# Tuning a minibinder against a thioredoxin family protein

The starting design is an 88-residue minibinder, and its target is a thioredoxin family protein from Microbacteriaceae.

Target sequence: MRVEIRHTADCPNWEQAGRMVRQALIATGHPDVEIGSREIRTPQDAENFPYAGSPTLVLDGVDIFPGAERIVDLACRLYATPNGLAGLPTLDQLTNAIAARRRVDRG

Starting binder sequence: QRRALRRAIRRAIAQQARRQFARLGRREFERLADIVEEALDYILRNLRPGKSVNITGLGTATYRDDGTVDITLRLSDGQTLTFRIRLQ

Modelled complex:
């Protein structure tokens, strides 16, 4: 089990995304899961490493927040939260999304 | 002001939905209008022309060099609305 943060240099929040992912993994009982990062520098990078805007959060090769269009632009990403659009999901959204993914994967 | 931007957003959504015969319920219309307003605010505060944003599960917005934003929204029925708003 591994989380990868895919990001661009010029879109904000990817370092904070890493801290938030650690908190969510602890909250879901996975404190030792590896978190890595990958900078998307070119449209070719976005084709090779599926990406939906910076930051994109991937758990075991699959976007934690599905339903975003895959893009090849070096775009930023917005998440719908209870408090409006934001550059990151909330900790609760991330925790719930990780927990839901693990329940499906059990099978 | 904020009221004028909201009105322009609402007009653009309604006009585009009419052009493609998309039916929007009142609740969905209000939600989409709020989303567009928030996305435009984010773009104005954080981005320069040439950048785009992907709004997870909802759509995209591209800030163009001519001062407009191209917006694509995904409706609950699977249709998409695409329209342009002038920020200038």
């Amino acid at each position: 089990m591994r989380v990868e943060i895919r990001h661009t240099a010029d879109c904000p929040n990817w370092e904070q995304a890493g801290r938030m992912v650690r908190q969510a993994l602890i909250a879901t009982g996975h404190p030792d899961v590896e978190i890595g990062s990958r900078e998307i520098r070119t449209p070719q990078d976005a084709e090779n490493f599926p990406y939906a805007g910076s930051p994109t959060l991937v758990l075991d090769g699959v976007d934690i927040f599905p339903g975003a269009e895959r893009i090849v632009d070096l775009a930023c990403r917005l998440y719908a939260t209870p408090n409006g659009l934001a550059g990151l999901p909330t900790l609760d959204q991330l925790t719930n999304a990780i927990a839901a993914r693990r329940r499906v994967d059990r099978g | 002001q904020r009221r004028a931007l909201r009105r322009a957003i609402r007009r653009a959504i309604a006009q585009q939905a009419r052009r493609q015969f998309a039916r929007l319920g009142r609740r969905e219309f209000e939600r989409l209008a709020d989303i567009v307003e928030e996305a435009l605010d984010y773009i104005l505060r954080n981005l320069r022309p040439g950048k785009s944003v992907n709004i997870t599960g909802l759509g995209t917005a591209t800030y163009r060099d001519d001062g407009t934003v191209d917006i694509t929204l995904r409706l609950s029925d699977g249709q998409t609305l695409t329209f342009r708003i002038r920020l200038q």

Every structure and outcome here is a model's prediction, untested by experiment.

The binder lays its first strand alongside a target strand, with S52 and N54 making backbone hydrogen bonds to the target's C76 and L78. Binder residues V53, I55 and Y42 gather around the target's L78. From the second helix, E38 reaches the target's L85, while R74 on the third strand forms a salt bridge with the target's E69.

Each round makes one or more swaps in the parent, the best design so far.

## 1. L47W

The binder's L47 sits in the loop before the first strand and only grazes the target's C76. Compared with the parent, L47W produces far looser predicted binding. The model cannot place the variant reliably, perhaps because this spot lacks room for tryptophan's double ring. The parent stays.

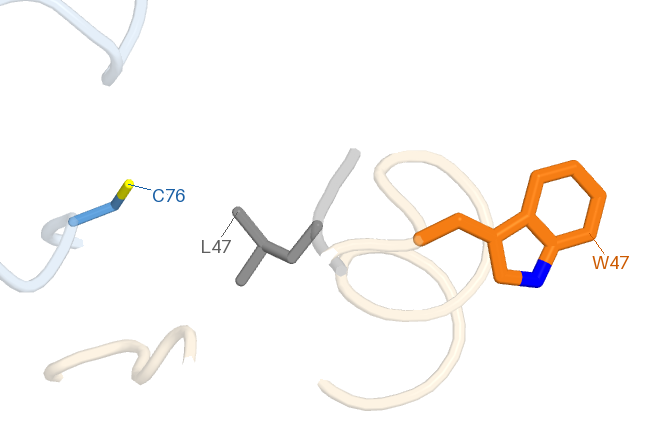
L47W near target C76, laid onto the parent's pose, with the old side chain gray, the new one orange and the target blue. In every panel, a dashed line is a polar contact in that particular model; a bond that most other predictions lack is treated as absent in the text.

## 2. S52W

The binder's S52 pairs its backbone with the target's C76. With S52W in place, the binder is predicted to underperform the parent by a wide margin, and the swap is dropped. No dependable pose emerges. Tryptophan has the same backbone groups, so the likely trouble is replacing a small polar side chain with a bulky one.

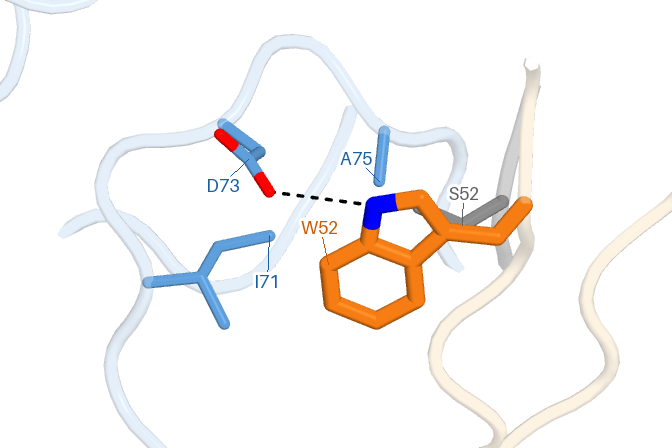
S52W with target residues I71, D73 and A75.

## 3. E38Y, S52D and V53A

The binder's E38 rests against the target's L85 and hydrogen-bonds to its backbone. S52 pairs with the target's C76, and V53 nestles against C76 and L78. With all three swapped, predicted binding moves sharply downward, so the parent stays. The variant has no reliable pose. Alanine offers less nonpolar surface, and aspartate brings negative charge near the target's D73, but no single swap can be blamed.

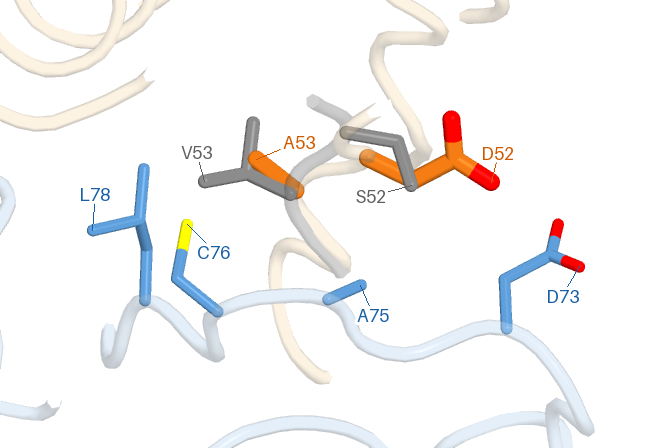
S52D and V53A with target residues D73, A75, C76 and L78.

## 4. A39N

The binder's A39, on the second helix, brushes the target's L78 and L85. With A39N in place, the model has the target engaged far worse than by the parent, and alanine is kept. The complex cannot be placed with confidence. A larger, polar amide probably fits poorly beside two leucines, and asparagine also favors helices less than alanine does.

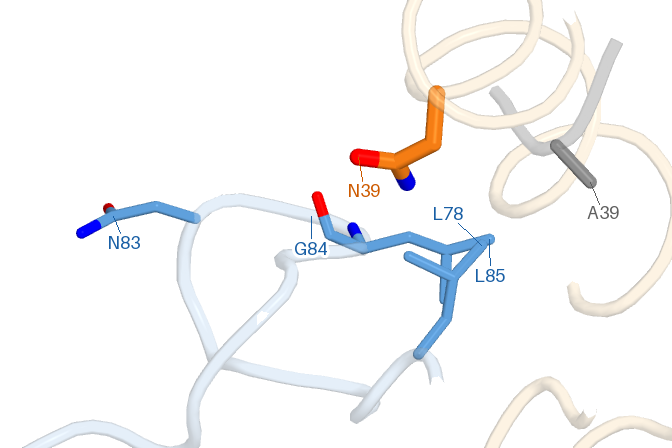
A39N laid onto the parent's pose, with target residues L78, N83, G84 and L85.

## 5. Y63W

The binder's Y63, on the second strand, has no lasting contact with the target. Following Y63W, the binder is predicted to bind more strongly, and this variant becomes the parent. W63 also stays clear of the target, so its contacts do not explain the gain. An effect on the binder's own fold is possible.

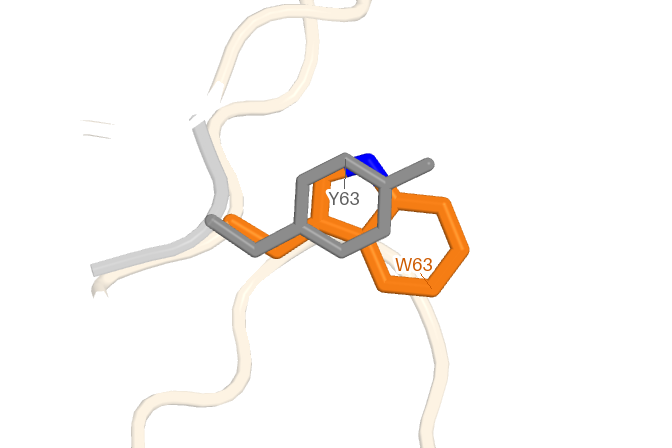
Y63W, with no target residue close enough to draw.

## 6. L47V

In the new parent, the binder's L47 lies against the target's C76. The model classifies L47V as strongly affinity-reducing, and it is discarded. The shorter valine scarcely reaches C76. Elsewhere, binder V53 loses its contact with C76, and binder N54 its contact with the target's I71. Since tryptophan also fared badly, leucine's size and shape seem to suit this spot.

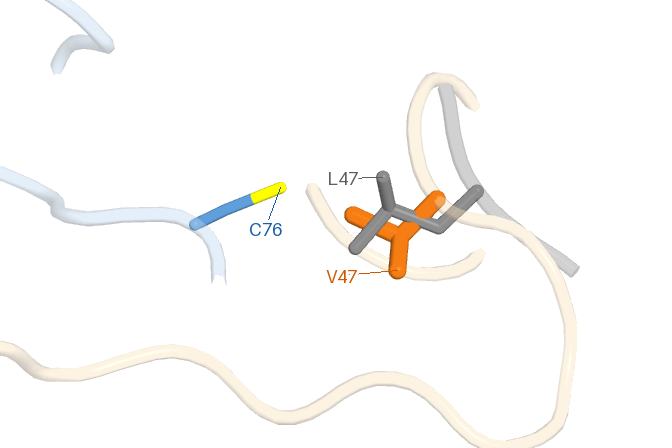
L47V with target residue C76.

## 7. L40I

The binder's L40, on the second helix, makes no consistent target contact. L40I produces roughly equivalent predicted binding, so the parent stays. Isoleucine does not engage the target either, and exchanging similar nonpolar residues here apparently matters little.

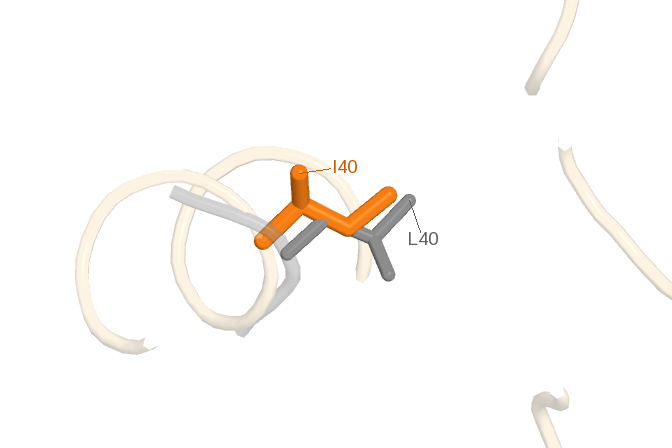
L40I, with no target residue near enough to show.

## 8. E38I, T56A and G57K

The binder's E38 holds the target's L85. T56, just past the first strand, touches the target's A68 and hydrogen-bonds to R77 and the backbone of L78. G57 skims the target's G67 and A68. With these three swaps, the binder is predicted to fall far short of the parent, which stays. No trustworthy pose is found. Two hydrogen-bonding side chains vanish while a flexible glycine becomes a long lysine, and their effects cannot be separated.

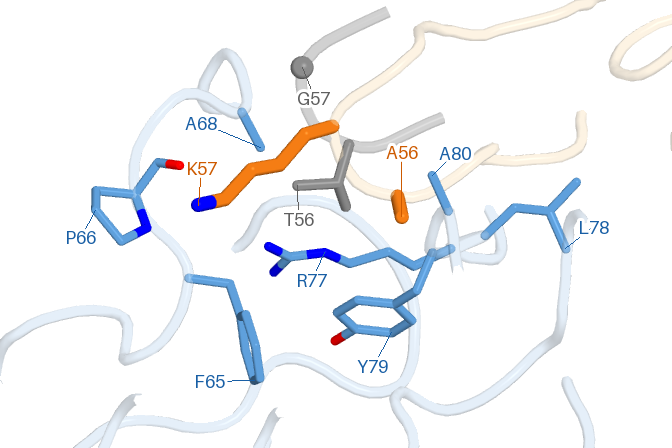
T56A and G57K laid onto the parent's pose, with target residues including A68, R77 and L78.

## 9. S52L

In this parent, the binder's S52 hydrogen-bonds to the target's D73 as well as pairing with C76. S52L sends predicted binding downward and is not kept. Leucine preserves the pairing and meets the target's I71 and A75, but cannot bond to D73. Binder V53 also loses contact with the target's C76, and I55 with L78. The added bulk may unsettle the strand.

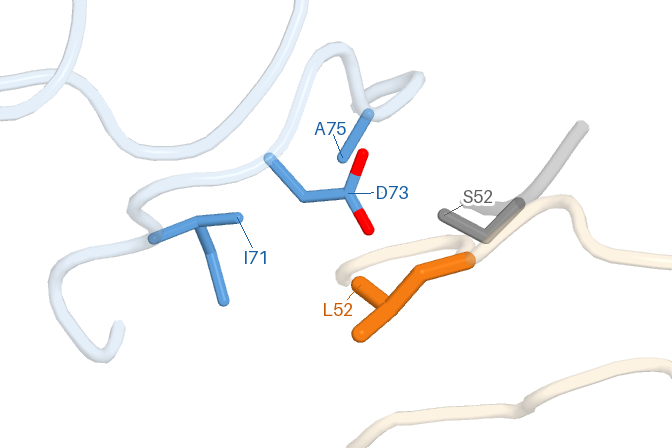
S52L with target residues I71, D73 and A75.

## 10. D34T, R45A and T60S

The binder's D34 and R45 lie on the second helix and T60 on the second strand, none in sustained contact with the target. With these swaps, the target is predicted to be engaged better than by the parent, and all three carry forward. The new residues do not contact the target either, so the cause is unclear and the credit belongs to the set.

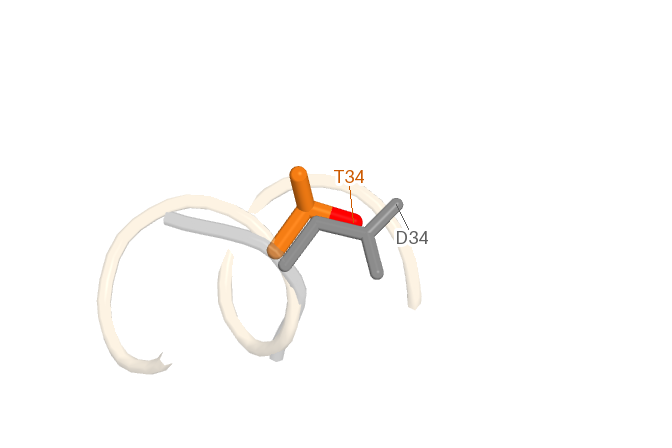
D34T, with no target residue in drawing range.

## 11. E38M

The binder's E38 still leans on the target's L85 and hydrogen-bonds to its backbone. Following E38M, the binder is expected to bind much more weakly, so glutamate stays. Methionine touches the target's G84 and L85 but loses the hydrogen bond. That bond probably matters more than added nonpolar contact, which would also fit the earlier combinations containing E38Y and E38I.

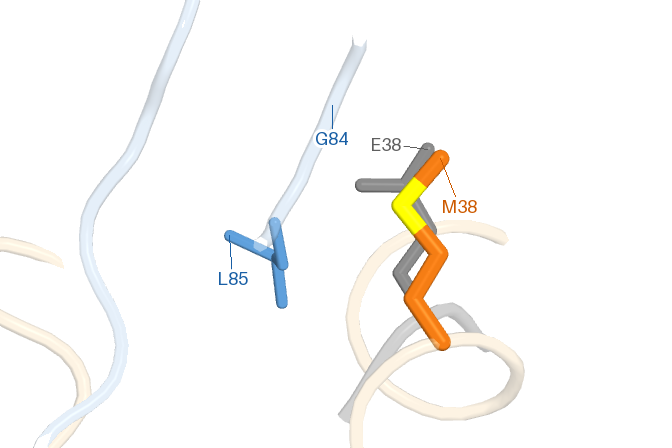
E38M with target residues G84 and L85.

## 12. S52F

The binder's S52 bonds to the target's D73 and pairs with C76. S52F is classed as strongly affinity-reducing in the prediction and is set aside. Like leucine, phenylalanine keeps the pairing and reaches the target's I71 and A75 while giving up D73. All the variants here are consistent with a preference for a small hydrogen-bond donor beside that aspartate.

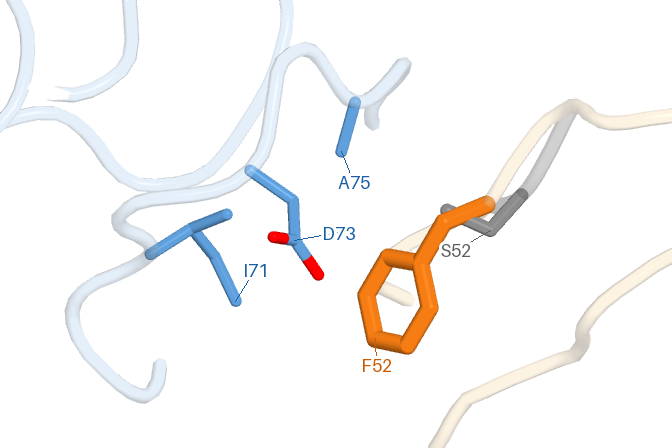
S52F with target residues I71, D73 and A75.

## 13. N54S

The binder's N54 pairs with the target's C76 and L78, fits against A52 and I71, and hydrogen-bonds to the backbone of A52. N54S produces much looser predicted binding than the parent, which stays. Serine retains the hydrogen bonds but loses the snug fit against A52 and I71, suggesting that this position must fill space too.

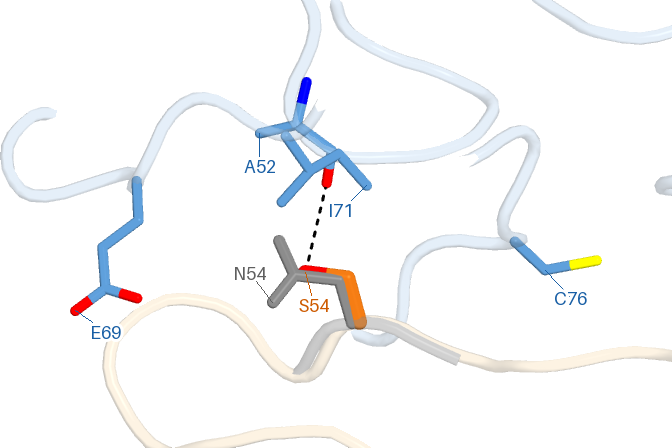
N54S with target residues A52, E69, I71 and C76.

## 14. T56I

The binder's T56 touches the target's A68, hydrogen-bonds to R77 and pairs with L78. With T56I in place, the binder underperforms the parent in the prediction, so threonine stays. Isoleucine lies against A68 and R77 but makes neither hydrogen bond. Binder R48 also loses a salt bridge to the target's D10, and binder N54 its packing against A52. The hydroxyl, also absent in T56A, probably helps anchor this loop.

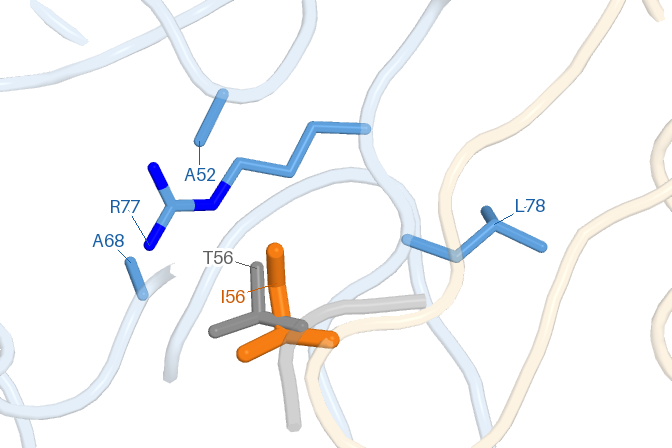
T56I with target residues A52, A68, R77 and L78.

## 15. N54Q

The binder's N54 sits against the target's A52 and I71, bonding to the backbone of A52. For N54Q, the direction of predicted binding is downward, and asparagine is retained. Glutamine keeps the packing and strand pairing, but its longer side chain bonds to the backbone of the target's E69 instead. Together with serine, this suggests that asparagine's length lets it both fill the space and bond to A52.

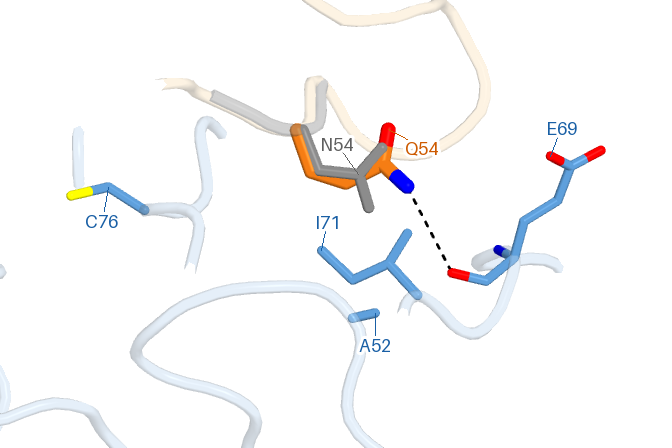
N54Q with target residues A52, E69, I71 and C76.

## 16. G25D

The binder's G25 lies in a loop with no regular target contact. With G25D, the modelled target is engaged about as well as by the parent, and the swap is not adopted. Aspartate finds no target partner, which is probably why its charge makes little difference.

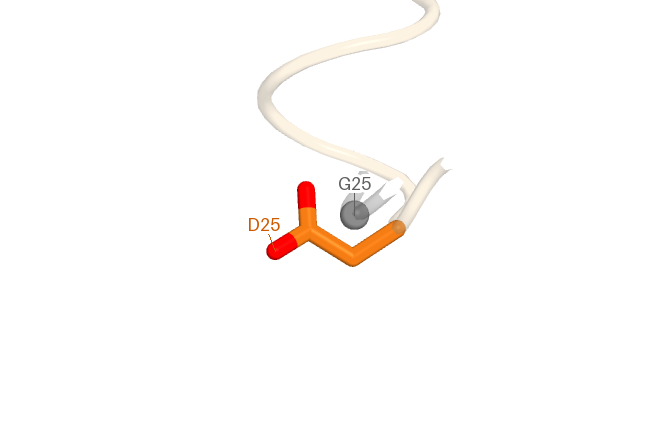
G25D, with no target residue nearby to draw.

## 17. Y42W

The binder's Y42, on the second helix, rests on the target's L78 and G87. Following Y42W, the binder is predicted to bind more strongly, and the swap is kept. Tryptophan holds both contacts and adds the target's P12 and C76. Binder K51 loses a hydrogen bond to the backbone of target L74, N54 its packing against A52, and T56 its pairing with L78. Wider coverage of this nonpolar patch seems to outweigh those losses.

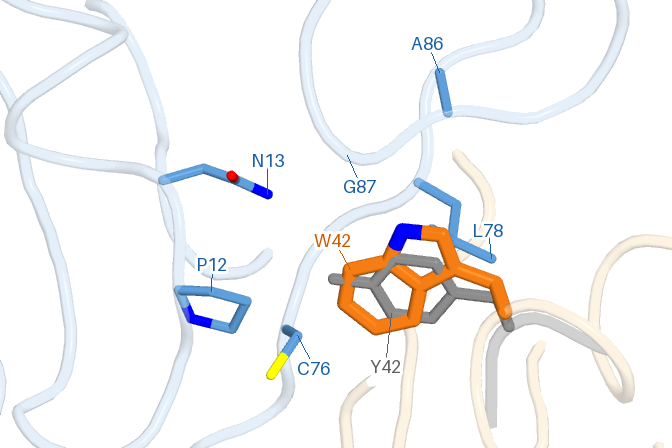
Y42W with target residues P12, N13, C76, L78, A86 and G87.

## What this target wants

The best design carries D34T, Y42W, R45A, T60S and Y63W. Its interface is modelled with confidence, and its predicted binding is far better than the starting design's.

Final binder sequence: QRRALRRAIRRAIAQQARRQFARLGRREFERLATIVEEALDWILANLRPGKSVNITGLGSATWRDDGTVDITLRLSDGQTLTFRIRLQ

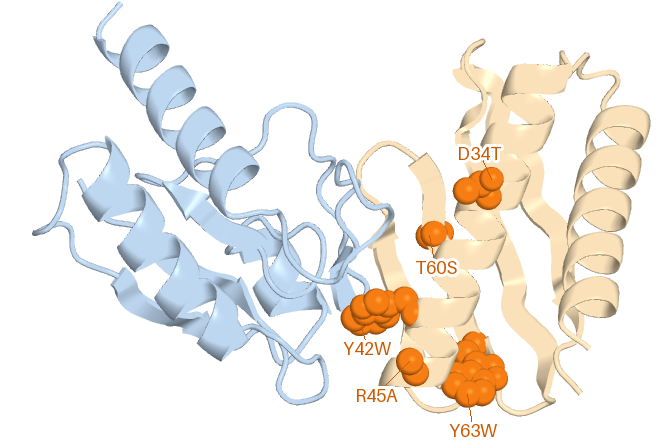
The final complex, with the target pale blue, the binder pale orange and the changed side chains as orange spheres.

The predictions favor a binder strand paired with the target's C76 and L78, surrounded by well-fitted nonpolar side chains: tryptophan at binder position 42, leucine at 47 and a small alanine at 39. Binder V53 and I55 complete that patch, though neither was swapped alone.

They also favor precise polar partners: binder E38 for the backbone of target L85, a small S52 near D73, N54 for A52 and I71, and T56 for R77. Salt bridges from binder K51 to target D10 and from binder R74 to target E69 are present but were not probed.

The swaps to avoid, by these predictions, are those that trade such polar groups for nonpolar bulk, resize positions 47 or 54, or put an amide at 39. Positions away from the interface are worth exploring, since some swaps there improve predicted binding without touching the target.